The target is a UbiC transcription regulator-associated domain-containing protein from Devosia.

Target sequence, possibly a single domain of the protein: MPSFKIIDLRSGIIEPEVHTEARSPEMAAEQALGLKLVRAGNPRNLVCRVYWQEATNTNMVRLYSKSEHPR

Starting binder sequence: QLTEQELLQLFEEIADVIAELLAGGGDVPPNVEFQFNPNPDPNGEIPFRLRVGRRVRFFRFRLRDLRRILRRLRRRLRRRQ

This is the structural model for those sequences.
């Protein structure tokens, strides 16, 4: 299973990198942050960026909360 | 010269400005994904693939030019406003 680096953007000051293994960036972020996240949303609902490597490439996606006030 | 963290930050900022330029003031927030190969090719260029919503764009950037490209993109975005 790929390893993902999750950067929680909500804190603003401390950016601890979280590394977790999962089948997808959405699952990795859910495991790390406890939220169900999606790849598209309102900018105010932006939660994190997720990075992972595939062969020689570095990938990034942005993940958003589904609701205005995630748990 | 650039660290991995600095490289990631520059591409994130470039992706942000390009996504805003492509959105054209629309309020539908598209998904933003990118992929790049951190190993420059023999011409010193890095392939960069950017997805904004359903649009996919391909770029080739020289590492030494990334900050200048970002400044030009930011200038273009400000002129639109």
């Amino acid at each position: 299973m790929p390893s993902f680096k999750i950067i929680d953007l909500r804190s603003g000051i401390i950016e601890p990198e979280v590394h977790t293994e999962a089948r997808s960036p959405e699952m990795a972020a859910e495991q790390a942050l406890g939220l169900k996240l999606v790849r598209a949303g309102n900018p105010r609902n932006l939660v994190c960026r997720v990075y992972w490597q595939e062969a020689t490439n570095t990938n990034m996606v942005r993940l958003y909360s589904k609701s205005e006030h995630p748990r | 010269q650039l660290t991995e963290q600095e490289l990631l930050q520059l591409f994130e900022e470039i992706a942000d400005v390009i996504a805003e330029l492509l959105a054209g003031g629309g309020d539908v927030p598209p998904n933003v994904e990118f992929q790049f190969n951190p190993n420059p090719d023999p011409n010193g260029e890095i392939p960069f693939r950017l997805r904004v919503g359903r649009r996919v764009r391909f770029f080739r950037f020289r590492l030494r030019d990334l900050r200048r490209i970002l400044r030009r993109l930011r200038r273009r975005l400000r002129r639109r406003q």

Every structure and outcome here is computed, and no binding has been measured.

The first mutant changes the binder's glutamate 12 to tryptophan, phenylalanine 34 to glutamine and phenylalanine 36 to serine, and it is predicted to weaken binding sharply. In the parent sequence, meaning the best design so far, Glu12 on the first helix forms a salt bridge with target Arg49 and a hydrogen bond with target Tyr51. Phe34 and Phe36 lie on a strand that pairs with the target's backbone at Met60 and Thr58, and they pack against those same residues. The model cannot place the mutant reliably, and no one swap can be blamed.

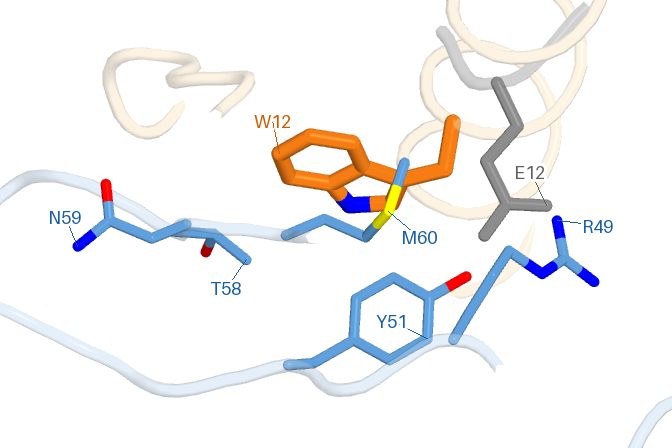
Glutamate 12 to tryptophan near target Arg49, Tyr51 and Met60, with the old side chain gray, the new one orange and the target's residues blue. These views use one predicted model apiece and draw its polar contacts as dashes; a bond that most other predictions lack is treated as absent in the text.

Changing only phenylalanine 36 to histidine sends computed binding far down. Phe36 packs on target Thr58 and shares a backbone hydrogen bond with it, whereas the mutant has no dependable docked position. Histidine keeps a ring but is smaller and more polar, which suggests that this site prefers a hydrophobic side chain.

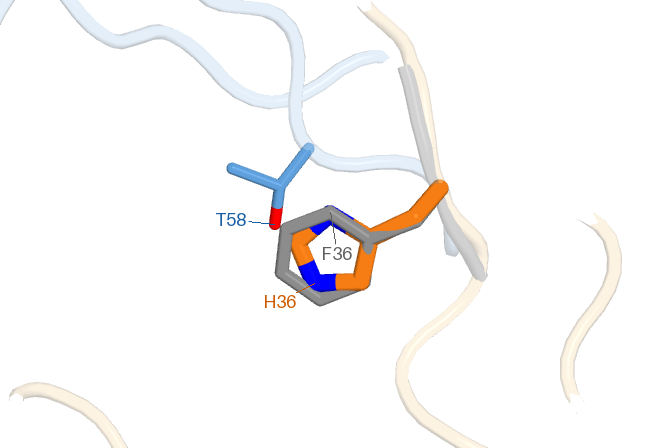
Phenylalanine 36 to histidine, beside target Thr58.

With glutamate 4 to arginine, on the first helix, the binder comes out behind in the prediction. Glu4 only grazes target Gln53, and Arg4 makes no lasting contact, so the contacts explain little. The charge reversal may be unfavorable near a target face that carries several arginines.

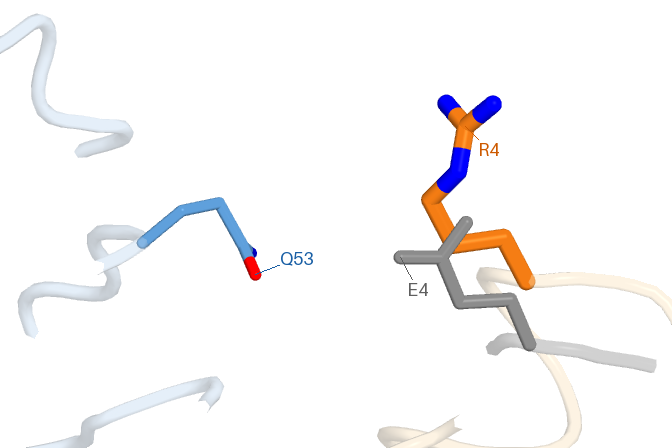
Glutamate 4 to arginine, near target Gln53.

Aspartate 16 to glutamate, together with proline 38 to glutamate, leaves computed binding about level. Asp16 on the helix has a salt bridge to target Arg62, which the longer Glu16 does not keep. In the loop after the strand, Pro38 hardly reaches the target, but Glu38 hydrogen-bonds to target Gln53 and Thr58 and pairs backbone to backbone with target Thr56. Binder Asn37 also gains a hydrogen bond to target Asn57. Losses and gains may cancel, and neither swap is kept.

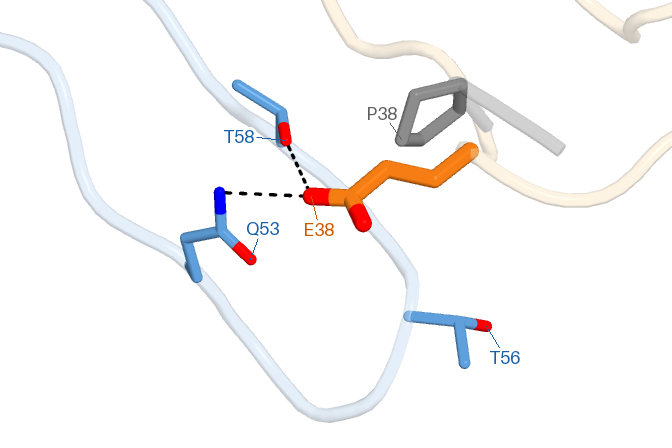
Proline 38 to glutamate, with target Gln53, Thr56 and Thr58.

The mutant with asparagine 37 to glutamine underperforms in silico. At the end of the binder's strand, Asn37 packs on target Thr56 and hydrogen-bonds to it, while Gln37 merely brushes target Thr56 and Asn57. The amide group is the same, so the loss probably reflects how it is presented to the target.

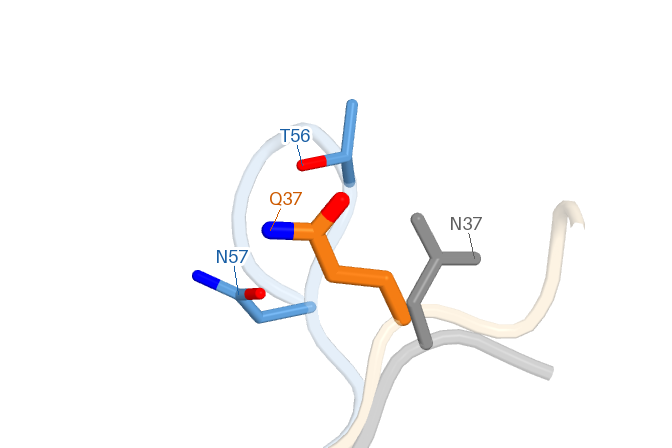
Asparagine 37 to glutamine, next to target Thr56 and Asn57.

Swapping asparagine 31 to leucine and phenylalanine 36 to leucine makes little difference to predicted binding. Asn31, in the loop before the strand, rests on target Arg39, whereas Leu31 only skims target Arg39, Ala40 and Tyr64. Leu36 keeps the backbone bond to target Thr58 but not the packing, and binder Leu8 now packs there. Position 36 thus seems able to do without a ring if it stays hydrophobic. The parent sequence is unchanged.

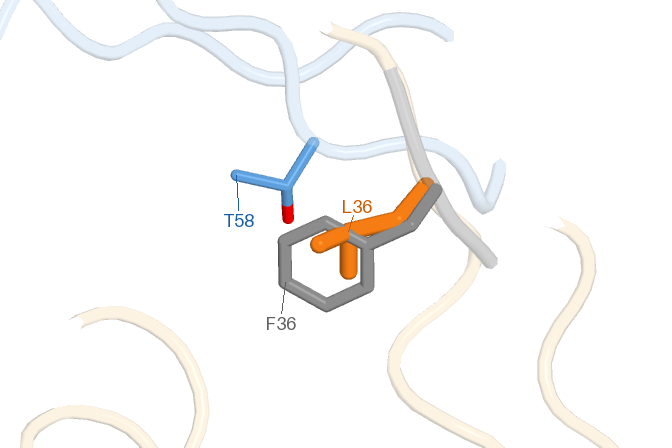
Phenylalanine 36 to leucine, beside target Thr58.

Asparagine 37 to threonine makes the binder less likely to bind, by the model. The mutant is not docked with any certainty, so its contacts cannot be compared with those of Asn37. Threonine is short and branches close to the backbone, and its hydroxyl may be poorly placed to take over the bond to target Thr56.

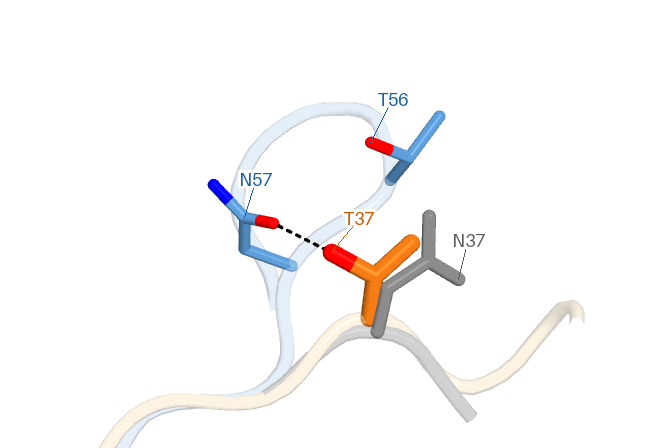
Asparagine 37 to threonine, next to target Thr56 and Asn57.

Combining leucine 8 to glutamine with proline 29 to methionine is predicted to strengthen binding. On the helix, Gln8 packs on target Tyr51 just as Leu8 does. In the loop, Pro29 only rests on target Gly41, but Met29 forms a backbone-to-backbone hydrogen bond with it. Binder Val28 now packs on that glycine, and binder Asp27 gains a hydrogen bond, involving backbone, with target Asn42. Replacing proline frees a backbone NH and may let the two loops settle together, although neither swap is tested alone. Both pass into the new parent sequence.

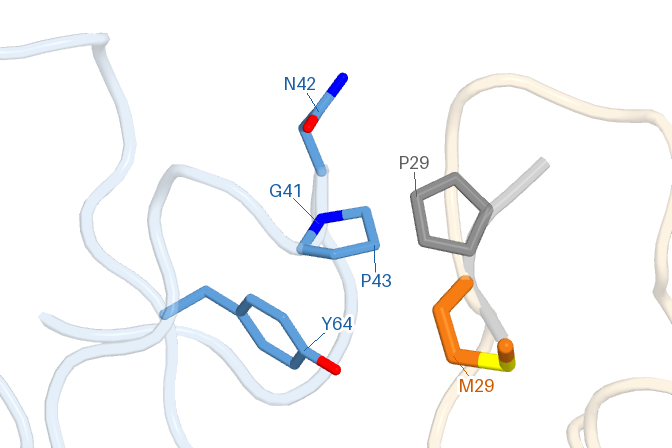
Proline 29 to methionine, with target Gly41, Asn42 and Pro43.

Computed binding drops steeply with valine 28 to leucine, asparagine 31 to phenylalanine and valine 32 to tryptophan. In the parent sequence these residues, running from the loop into the strand, pack on target Gly41, Arg39 and Arg62 respectively. The mutant yields no trustworthy complex. All three replacements are bulkier, so crowding is a plausible cause, but their effects cannot be separated.

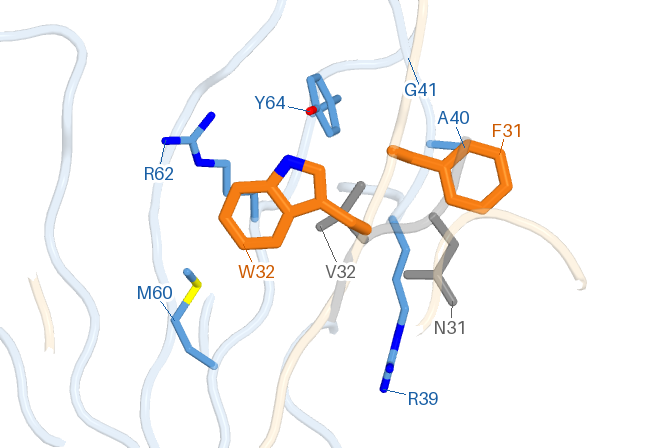
Valine 32 to tryptophan and asparagine 31 to phenylalanine, near target Arg39, Gly41 and Arg62.

Glutamine 5 to glutamate has no clear effect in the prediction. Neither side chain at this helix position stays in touch with the target, and the added negative charge brings no evident benefit here. The swap is not carried forward.

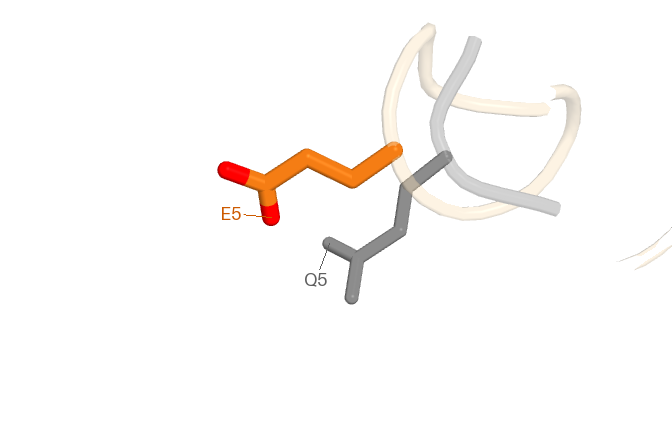
Glutamine 5 to glutamate, with no target residue close enough to draw.

A mutant carrying valine 32 to serine, glutamine 35 to tyrosine and phenylalanine 36 to leucine falls far behind in the prediction. All three sit on the binder's strand, where Val32 packs on target Arg62, Gln35 hydrogen-bonds to target Asn59 and lies against Asn57, and Phe36 covers target Thr58. The model finds no convincing placement for the mutant. Since Leu36 is tolerated in an earlier mutant, suspicion falls more on the polar serine or the large tyrosine.

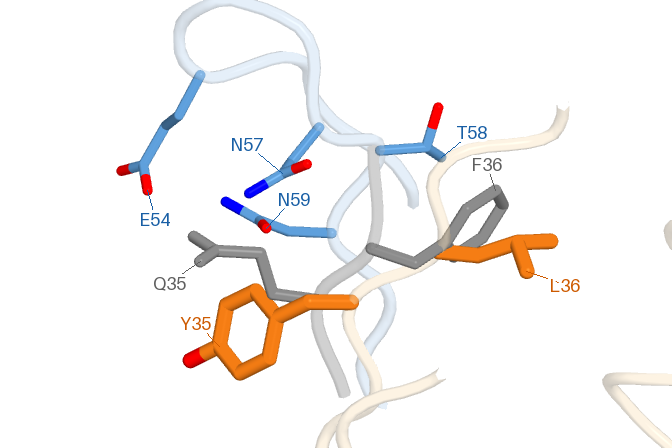
Glutamine 35 to tyrosine and phenylalanine 36 to leucine, with target Asn57, Thr58 and Asn59.

Pairing glutamate 12 to tryptophan with methionine 29 to valine is predicted to weaken binding greatly. Trp12 packs on target Arg49 and Met60, but the salt bridge to Arg49 is gone, as are the hydrogen bond and packing with target Tyr51. Val29 keeps the backbone bond to target Gly41 and adds packing on target Pro43. The contacts therefore point to position 12, where a large aromatic surface seems a poor substitute for a carboxylate.

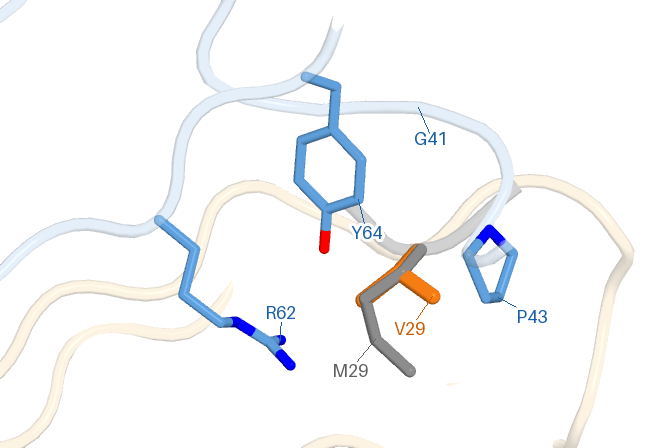
Methionine 29 to valine, with target Gly41 and Pro43.

With glutamate 12 to proline, valine 32 to glycine and phenylalanine 36 to leucine, the binder is much less likely to bind, by the model. Its position on the target is unresolved. Proline cannot make the polar bonds of Glu12 to target Arg49 and Tyr51, and it tends to break a helix. Glycine removes the side chain that packs on target Arg62 and may loosen the strand. Either could matter more than the leucine beside target Thr58.

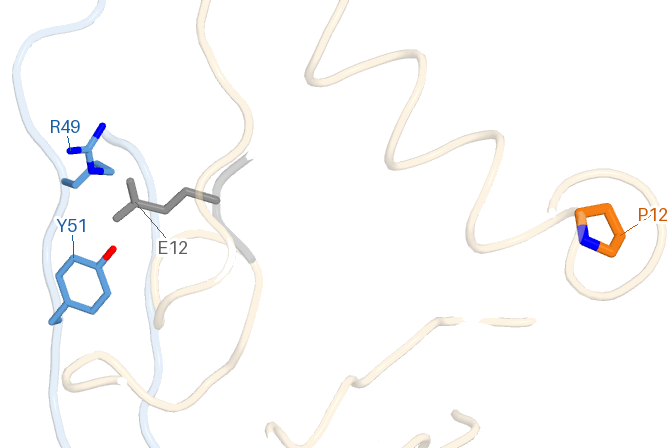
Glutamate 12 to proline, laid onto the parent sequence's pose, near target Arg49 and Tyr51.

The single swap of phenylalanine 34 to glutamate outperforms the parent sequence in silico. Glu34 preserves both the backbone pairing and the packing with target Met60, and it adds a salt bridge to target Arg62. Elsewhere, binder Glu12 gains a hydrogen bond, involving backbone, with that arginine, and binder Asn31 gains a hydrogen bond to target Arg39. Glutamate probably suits this spot because its methylene groups can lie against the methionine while its tip meets a positive charge. This mutant becomes the parent sequence.

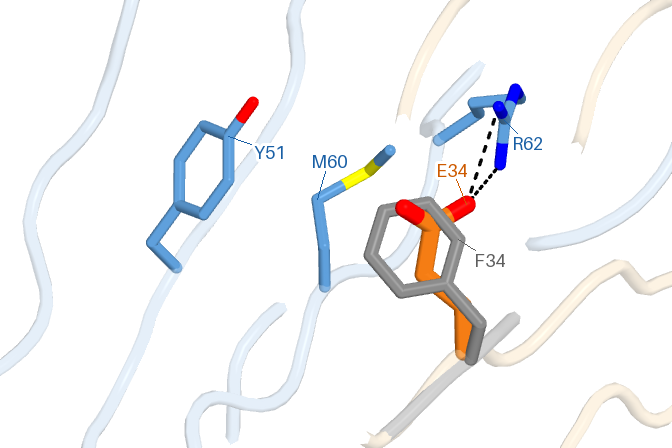
Phenylalanine 34 to glutamate, with target Tyr51, Met60 and Arg62.

Valine 28 to alanine plus glutamate 34 to proline lowers computed binding by a wide margin, and the mutant cannot be docked reliably. Alanine offers less surface than Val28 to lay on target Gly41. Proline has neither a backbone NH for pairing with target Met60 nor a charge for target Arg62, making it the likelier cause, though the swaps are not separated.

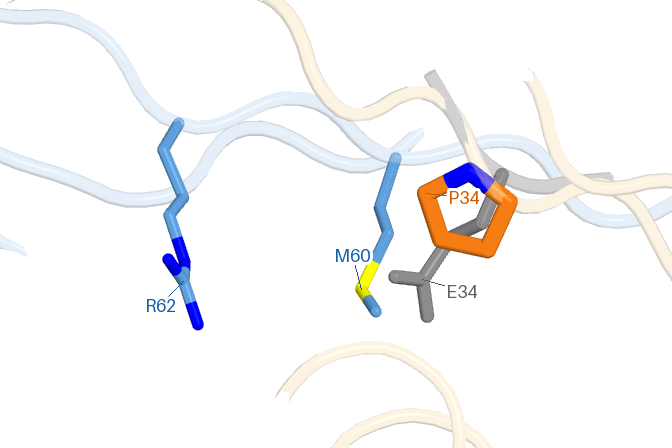
Glutamate 34 to proline, beside target Met60 and Arg62.

The mutant with valine 28 to glutamate, asparagine 37 to glutamate and leucine 63 to proline comes out ahead in the prediction. Glu28 still packs on target Gly41, and Glu37 keeps the hydrogen bond and packing with target Thr56, so length alone is unlikely to explain the earlier result with Gln37. Position 63, in the second helix, has no lasting target contact before or after. Binder Met29 gains packing on target Pro43, but such a small change hardly accounts for the result. Extra negative charge may complement the target's arginines, though no single swap can take the credit. All three enter the parent sequence.

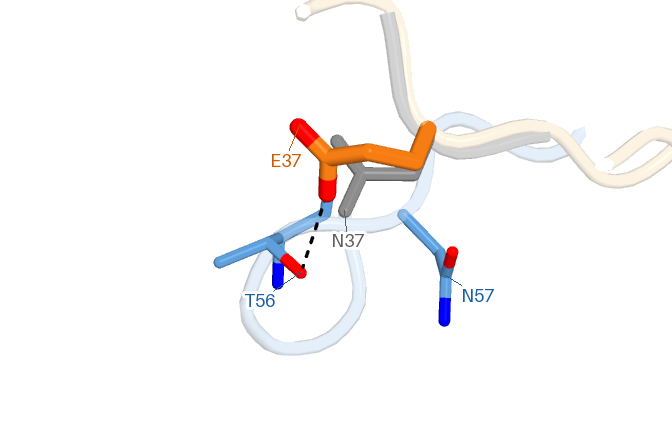
Asparagine 37 to glutamate, next to target Thr56 and Asn57.

Changing glutamate 34 to phenylalanine and glutamate 37 to asparagine restores two starting residues, and the mutant underperforms heavily in silico. Phe34 still pairs with and packs on target Met60 but has no salt bridge to target Arg62. Asn37 keeps the hydrogen bond to target Thr56 without the packing. Binder Glu12 loses its contacts with target Met60 and Arg62 while gaining packing on Tyr51, and binder Val32 packs on Arg62 again. The result agrees with the earlier preference for Glu34, but the share due to position 37 is unknown.

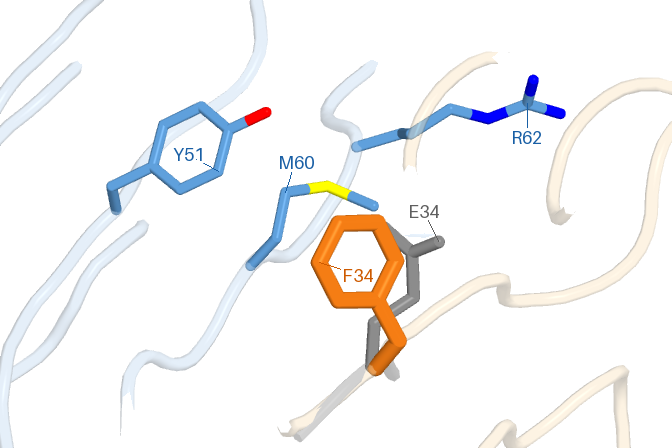
Glutamate 34 to phenylalanine, with target Tyr51, Met60 and Arg62.

The best design overall carries leucine 8 to glutamine, valine 28 to glutamate, proline 29 to methionine, phenylalanine 34 to glutamate, asparagine 37 to glutamate and leucine 63 to proline. It is predicted to bind far better than the starting binder, and the model is confident of its interface.

Final binder sequence: QLTEQELQQLFEEIADVIAELLAGGGDEMPNVEEQFEPNPDPNGEIPFRLRVGRRVRFFRFRPRDLRRILRRLRRRLRRRQ

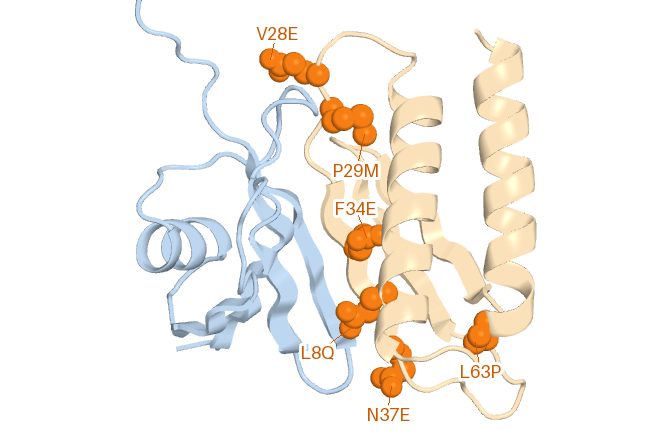
The whole final complex, with the target pale blue, the binder pale orange and the side chains that differ from the start as orange spheres.

Against this target, the predictions favor a binder strand that pairs with the target's backbone at Thr58 and Met60, with acidic side chains facing the nearby arginines. Binder Glu34 has the most direct support, packing on target Met60 while reaching Arg62. Binder Glu12 engages target Arg49 and Tyr51, and the acids at binder positions 16 and 33 meet target Arg62 and Arg39, though none of these three is changed alone. Position 36 does best with a hydrophobic residue by target Thr58, phenylalanine or possibly leucine. Position 37 suits glutamate or asparagine bonded to target Thr56, and Gln35 supplies a polar partner for target Asn59. In the loop, the favored designs have a non-proline residue at 29 whose backbone bonds to target Gly41.

The predictions argue against histidine at binder position 36, glutamine or threonine at 37 and arginine at 4. On the weaker evidence of combined swaps, they also disfavor losing the carboxylate at 12, putting proline in the first helix or the pairing strand, and replacing Val32 with something much larger or smaller.